A nanobody against a bacterial Rieske protein

The target is a bacterial Rieske (2Fe-2S) protein.

Target sequence: MNDDWHFAIDADEVDDEDVMPVELNGEEIAVYRVDDFFFATSDKCTHGDAYLSEGIVVGTVIECPLHQGRFCLKTGKALSAPVSAPIKTFDVKLDDGKVYVRLPRGDEE

Starting nanobody, numbered sequentially rather than by an antibody scheme: QVQLQESGGGLVQAGSSLRLACAATGSSVRIYDMGWYRQAPGKQRGMVAIIEDDGRAKYADSVKGRFTISRDNAKNTVYLQMNSLKPEDTATYYCHAERNFTNDYSDEPNHYWGQGTQVTVSS

The two are predicted to dock like this:
């Protein structure tokens, strides 16, 4: 078993069509809300010079604040050239108004 | 928790137009890919048109240039404008909603169907 759920943020702290940064076990993570659904990605854009949590959420798309890179929150796919690599996504769950994010364990399981 | 209700079907003559509507209730469908499918007697249900949450649309070859799918998220409604109707378009038309998330944590169904609306095109 290599799943490890971490409390990230209360659901009501993330506004609709918005994003909040969190740090979990040294991972910089962006947590997004669209309607009643939550998504999580790496907070570092593909270049590493910008944070997606400082970008703009439109529907299920996050736009990097420094580059013209856009990513699908549903799948992590890059949606605009020249970037073709997906952004890292994380599993989320919502339990009793709390958003949890699954991080890979570093241990052999 | 999404219910889909189609309307706008009927009997029309070839060459006519119809506009189908699919009203969603229960929850917002903003994040869903929405679609229209159709089934004639003795045939399998087939895709007619799909509109993604970002507004991109896809069409079956048999309807390209004649049908237009659109969505109005403020009304939680999806439309199918059907122009230049042919007898071959005669079918029951079904609305479909689907979530396509890599990391979908919800325990609710990830897809929903409407009850269907009949479109009959006579020559």

Everything said here about structure and binding comes from computational prediction, not from measurement.

The first trial makes the mutation F101R in the nanobody's CDR3, where Phe101 rests against Phe37, Phe39 and Lys74 of the target. The variant is far less likely to bind, by the model, and cannot be placed reliably on the target. Arginine probably suits this spot poorly, since it removes a ring from an aromatic cluster and brings a positive charge toward a lysine. The starting design remains the incumbent, the best so far and the basis for the next trial.

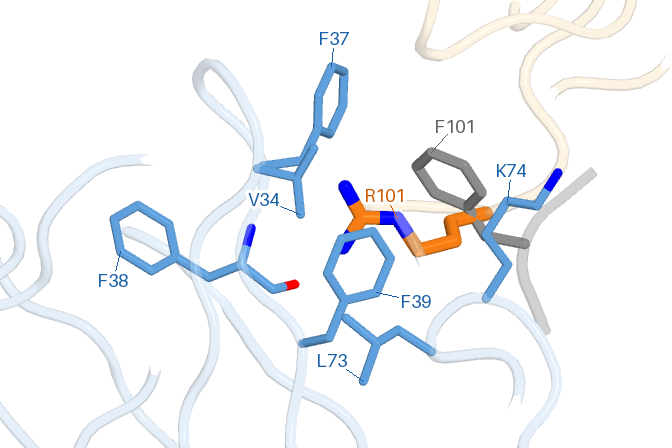
F101R laid onto the incumbent's pose, with the old side chain in gray, the new one in orange and target residues, including Phe37, Phe39 and Lys74, in blue. Each close-up shows one of several predicted models, with close polar atoms joined by dashes; some don't hold up in repeat predictions, and the text doesn't count them.

R30K alters CDR1, where Arg30 forms salt bridges with the target's Asp16, Glu17 and Asp35 and lies against the latter two. Computed binding goes down sharply, and no dependable complex emerges. Lysine keeps the charge, so the likely loss is arginine's broad guanidinium group, which can hydrogen-bond to several carboxylates at once.

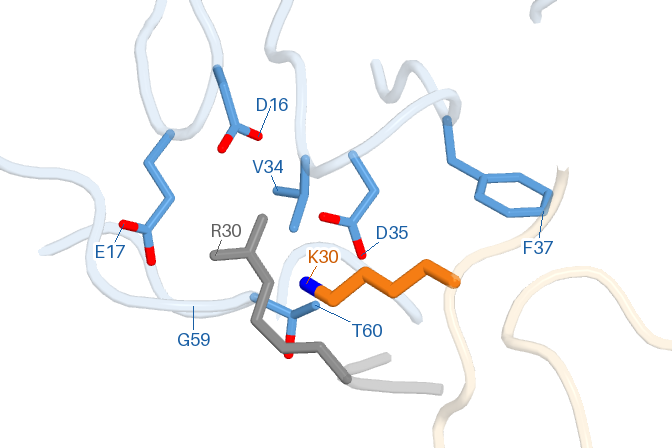
R30K laid onto the incumbent's pose, near target Asp16, Glu17 and Asp35.

The next trial pairs R99Q with Y105L in CDR3. Arg99 leans on the target's Phe37. Tyr105 touches target Phe37, Val92, Lys93 and Leu94 and hydrogen-bonds to the backbone of Asp36 and Phe38. The pair ranks worse, and its position on the target is uncertain. Leucine cannot make tyrosine's side-chain hydrogen bonds, but either mutation could be responsible.

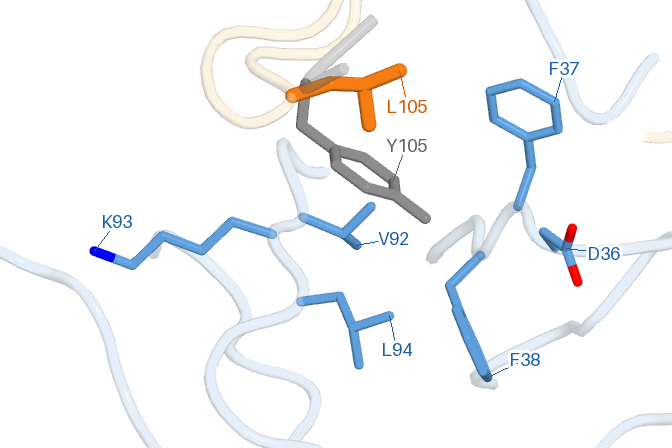
Y105L among target Asp36, Phe37, Phe38 and Val92.

R99N and Y105D replace the same two residues, the arginine at target Phe37 and the tyrosine lying between that ring and Leu94. This variant ranks far worse, again without a trustworthy placement. Both side chains are shorter, and aspartate may be unwelcome near nonpolar groups and the target's Asp36, though the two effects cannot be separated.

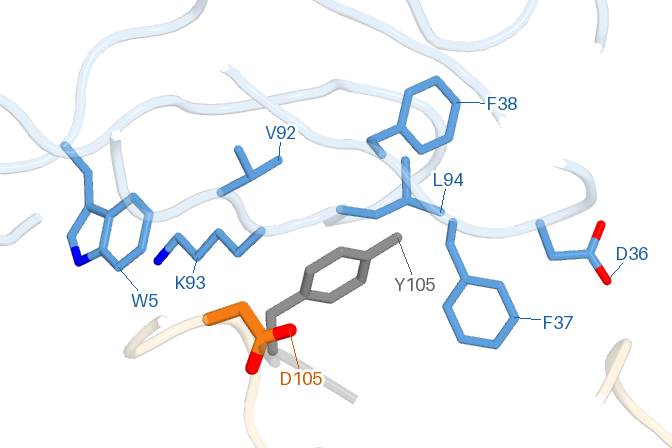
Y105D with target Asp36, Phe37, Val92 and Leu94.

D33S and R99E come next. Asp33, in CDR1, only grazes the target's Lys74, while Arg99 meets its Phe37. Together the mutations are expected to hurt badly, and the model settles on no clear arrangement. Removing an acid near a lysine and adding one beside an aromatic ring are both plausible costs.

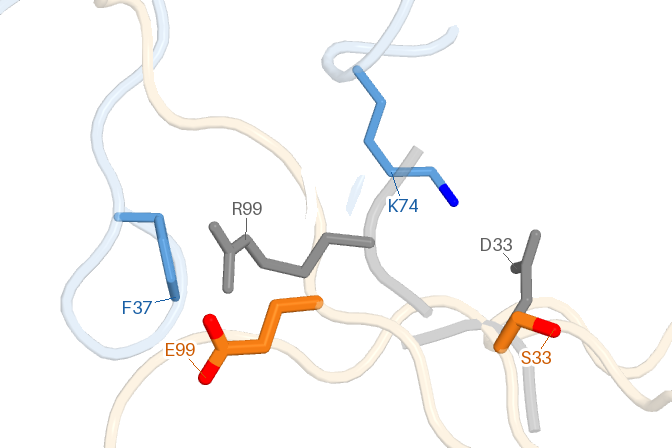
D33S and R99E laid onto the incumbent's pose, beside target Phe37 and Lys74.

S106V changes a CDR3 serine that just brushes the target's Phe37. It ranks lower, and the complex is poorly defined. So faint a contact does not explain the result.

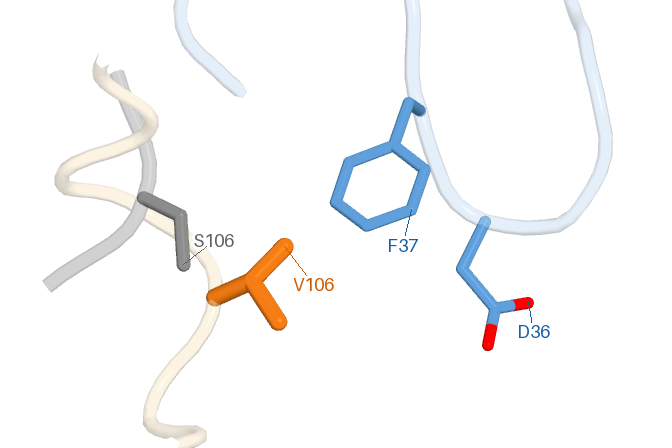
S106V near target Asp36 and Phe37.

D33Y puts a large aromatic residue in place of the aspartate at the fringe of target Lys74. The model finds this variant much less likely to bind and offers no reliable geometry. Lost charge, added bulk or both may be at work.

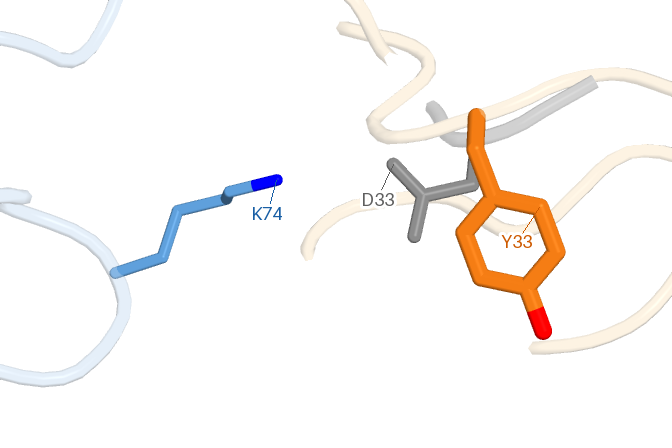
D33Y laid onto the incumbent's pose, next to target Lys74.

A57I lies in CDR2, at an alanine with no consistent contact with the target. Computed binding goes down, and the placement becomes doubtful. The interface contacts offer no explanation.

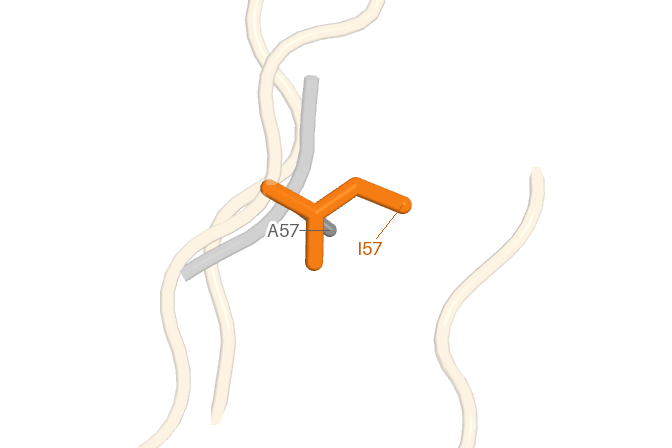
A57I laid onto the incumbent's pose, with no target residue close enough to be drawn.

D33N exchanges the aspartate that grazes target Lys74 for its neutral amide. It ranks worse, with no convincing complex, though it falls less than the tyrosine variant. Because asparagine is nearly the same size as aspartate, the negative charge itself seems useful here.

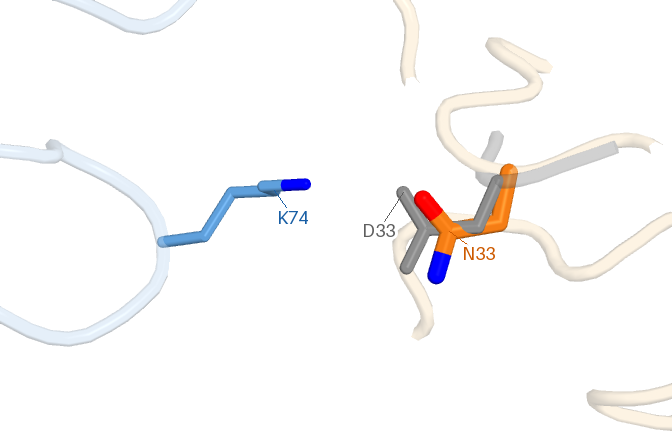
D33N laid onto the incumbent's pose, beside target Lys74.

Another trial combines D33S with Y105M, replacing the acid near target Lys74 and the tyrosine bonded to the backbone of target Asp36 and Phe38. The variant ranks far lower and finds no secure position. Losing Asp33 hurts the prediction in other trials, so the blame cannot be assigned to methionine. The starting design is still the incumbent.

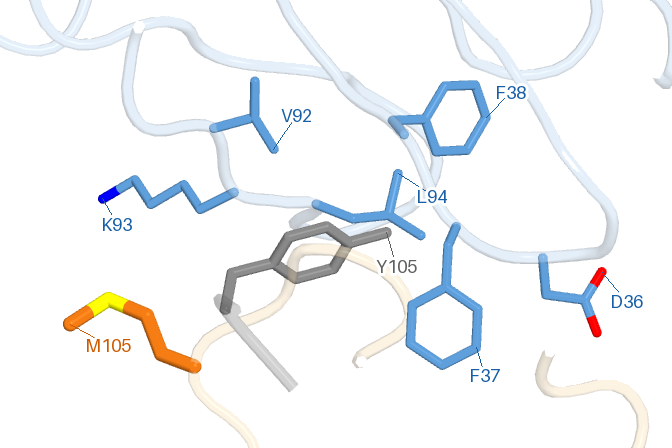
Y105M laid onto the incumbent's pose, near target Asp36, Phe37, Phe38 and Val92.

D53E lengthens a CDR2 acid that hydrogen-bonds to the target's Thr60 and forms a salt bridge with its Lys74. The variant is more likely to bind, by the model, and becomes the incumbent. Glu53 keeps both interactions, and now also rests against Thr60 and hydrogen-bonds to its backbone. The extra methylene probably lets the carboxylate reach further without abandoning the lysine. Elsewhere, the nanobody's Tyr32 comes to lie on target Phe37, while its Thr102 loses a hydrogen bond to the Lys74 backbone and its Asn103 leaves target Asp91.

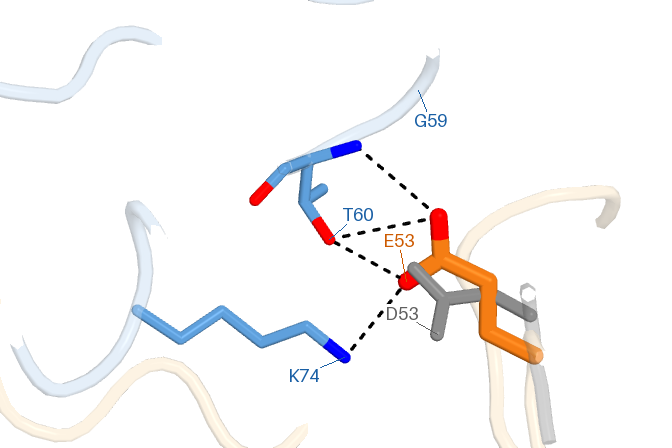
D53E with target Gly59, Thr60 and Lys74.

With Glu53 in place, S28R and N103E are tried together. In the incumbent, Ser28 of CDR1 lightly touches the target's Asp35. Asn103 of CDR3 hydrogen-bonds to target Thr89 and pairs backbone to backbone with Val92. Computed binding drops steeply, leaving no credible pose. An arginine near Asp35 looks attractive on charge alone, but it may crowd the site, or glutamate may be repelled by this acidic target. The trial does not distinguish these possibilities.

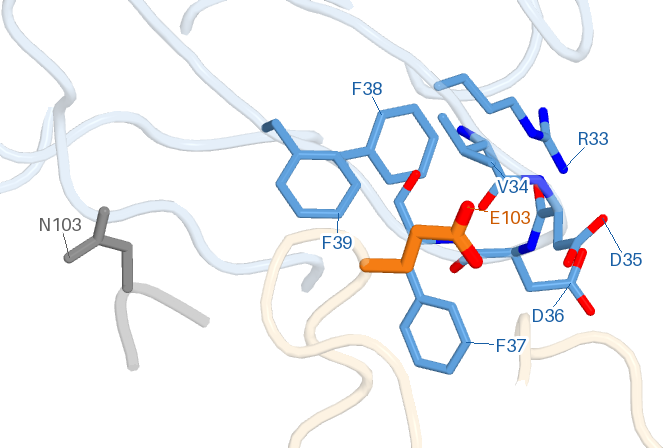
N103E laid onto the incumbent's pose, near target Asp35, Asp36, Phe37 and Phe39.

R99E and S106Q both fall in CDR3. Arg99 still lies on the target's Phe37, and Ser106 now hydrogen-bonds to the backbone of its Leu94. The pair is expected to hurt greatly, and the model cannot place it with assurance. Charge reversal or a side chain too long for the serine's bond could be the cause. Position 99 has changed only alongside other positions, so its own role stays unresolved.

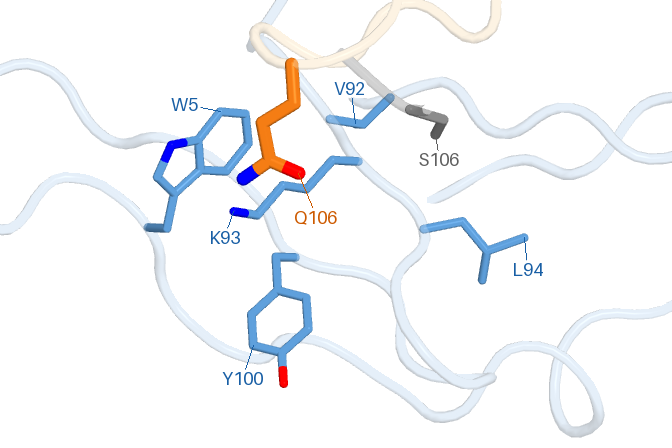
S106Q laid onto the incumbent's pose, near target Trp5, Val92, Lys93 and Leu94.

F101W and D104E enlarge two CDR3 residues. Phe101 sits against the target's Phe37, Phe39 and Lys74, and Asp104 makes only glancing contact with its Phe37 and Val92. The variant ranks better, and both mutations join Glu53 in the incumbent. Trp101 keeps the same partners with a broader ring. Glu104 fits against Phe37 and Val92 and hydrogen-bonds to the backbone of target Phe38. The nanobody's Asn100 gains contact and a hydrogen bond with Lys74, its Asn103 bonds to the backbone of target Leu73, and its Arg99 leaves Phe37. More aromatic surface and a longer reach are both reasonable explanations, but neither mutation is tested alone.

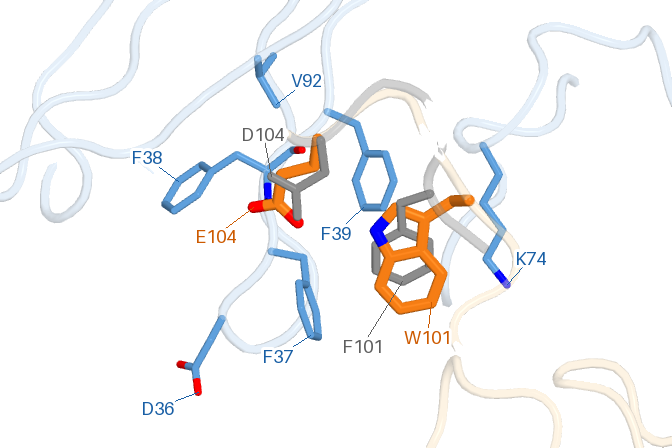
F101W and D104E with target Phe37, Phe38, Phe39, Lys74 and Val92.

Y105V acts on a tyrosine whose surroundings have shifted since the start. It now touches the target's Trp5 and Asp91, hydrogen-bonds to its Arg102, and pairs through the backbone with its Val92. Computed binding goes up, and this variant takes over as incumbent. Val105 retains the Trp5 and Asp91 contacts and the backbone pairing, but not the bond to Arg102. The nanobody's Arg30 also stops resting against target Asp35, although their salt bridge persists. Valine favors an extended backbone, which may steady the pairing with the target's strand. The earlier leucine, aspartate and methionine variants carried other mutations and began from different contacts, so they are not direct comparisons.

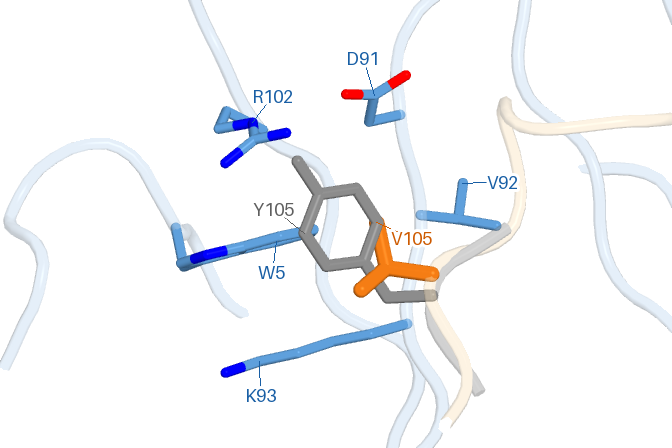
Y105V among target Trp5, Asp91, Val92 and Arg102.

R30K is now tried on this incumbent, where Arg30 bridges the target's Asp16, Glu17 and Asp35 and lies against Glu17. The variant ranks far lower. The nanobody adopts a different pose, in which Lys30 has no lasting contact with the target. With the same result in two backgrounds, arginine's shape appears to matter beyond its charge.

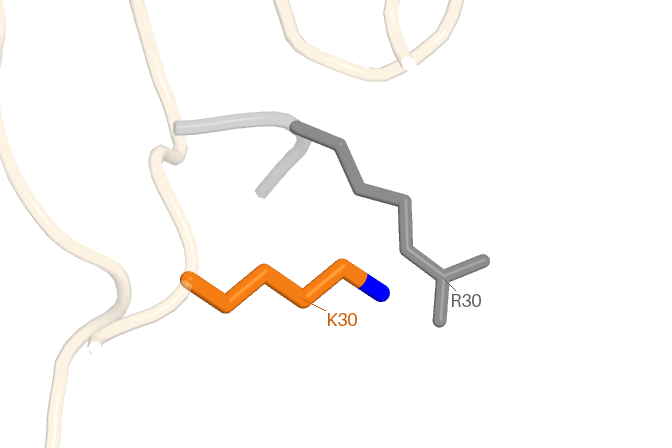
R30K with the previous binder laid onto the new pose, and no target residue close enough to be drawn.

The best design overall carries D53E, F101W, D104E and Y105V. It ranks far better than the start, and its interface is predicted with confidence.

Final nanobody: QVQLQESGGGLVQAGSSLRLACAATGSSVRIYDMGWYRQAPGKQRGMVAIIEEDGRAKYADSVKGRFTISRDNAKNTVYLQMNSLKPEDTATYYCHAERNWTNEVSDEPNHYWGQGTQVTVSS

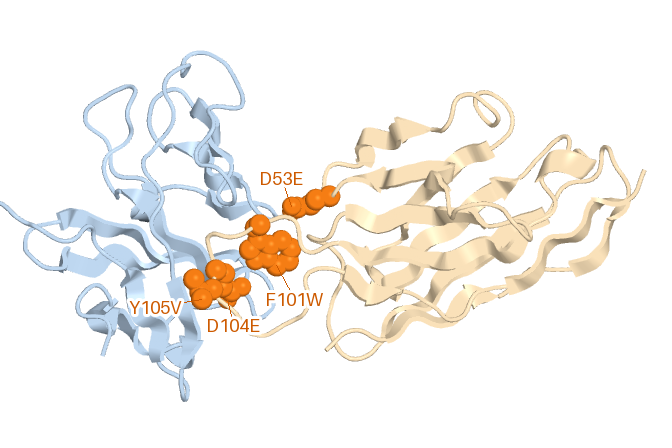
The final complex, with the target in pale blue, the nanobody in pale orange and the side chains that differ from the start as orange spheres.

The predictions favor a binder that combines charge pairing with cover for the target's Phe37 and Phe39. The acidic cluster of Asp16, Glu17 and Asp35 calls for arginine at nanobody position 30, with Ser28 also bonding to Asp35. The two target rings suit an aromatic residue at 101, tryptophan in the best design, supported by Ile31 and Tyr32. The target's Lys74 is met by glutamate at 53, which also reaches Thr60, and by the nanobody's Asn100 and Asn103. Along the target's strands, the favored design has glutamate at 104 reaching the Phe38 backbone, and a compact valine at 105 that touches Trp5 and, like Asn103, pairs with the Val92 backbone.

The predictions argue against lysine at 30, arginine at 101 and giving up the acid at 33. They also disfavor valine at 106 and isoleucine at 57, at least in the starting design, so a residue with little target contact is not necessarily free to change. The successful mutations mostly keep a side chain's chemistry while extending its reach, and the one reduction in size that is expected to help preserves a backbone pairing.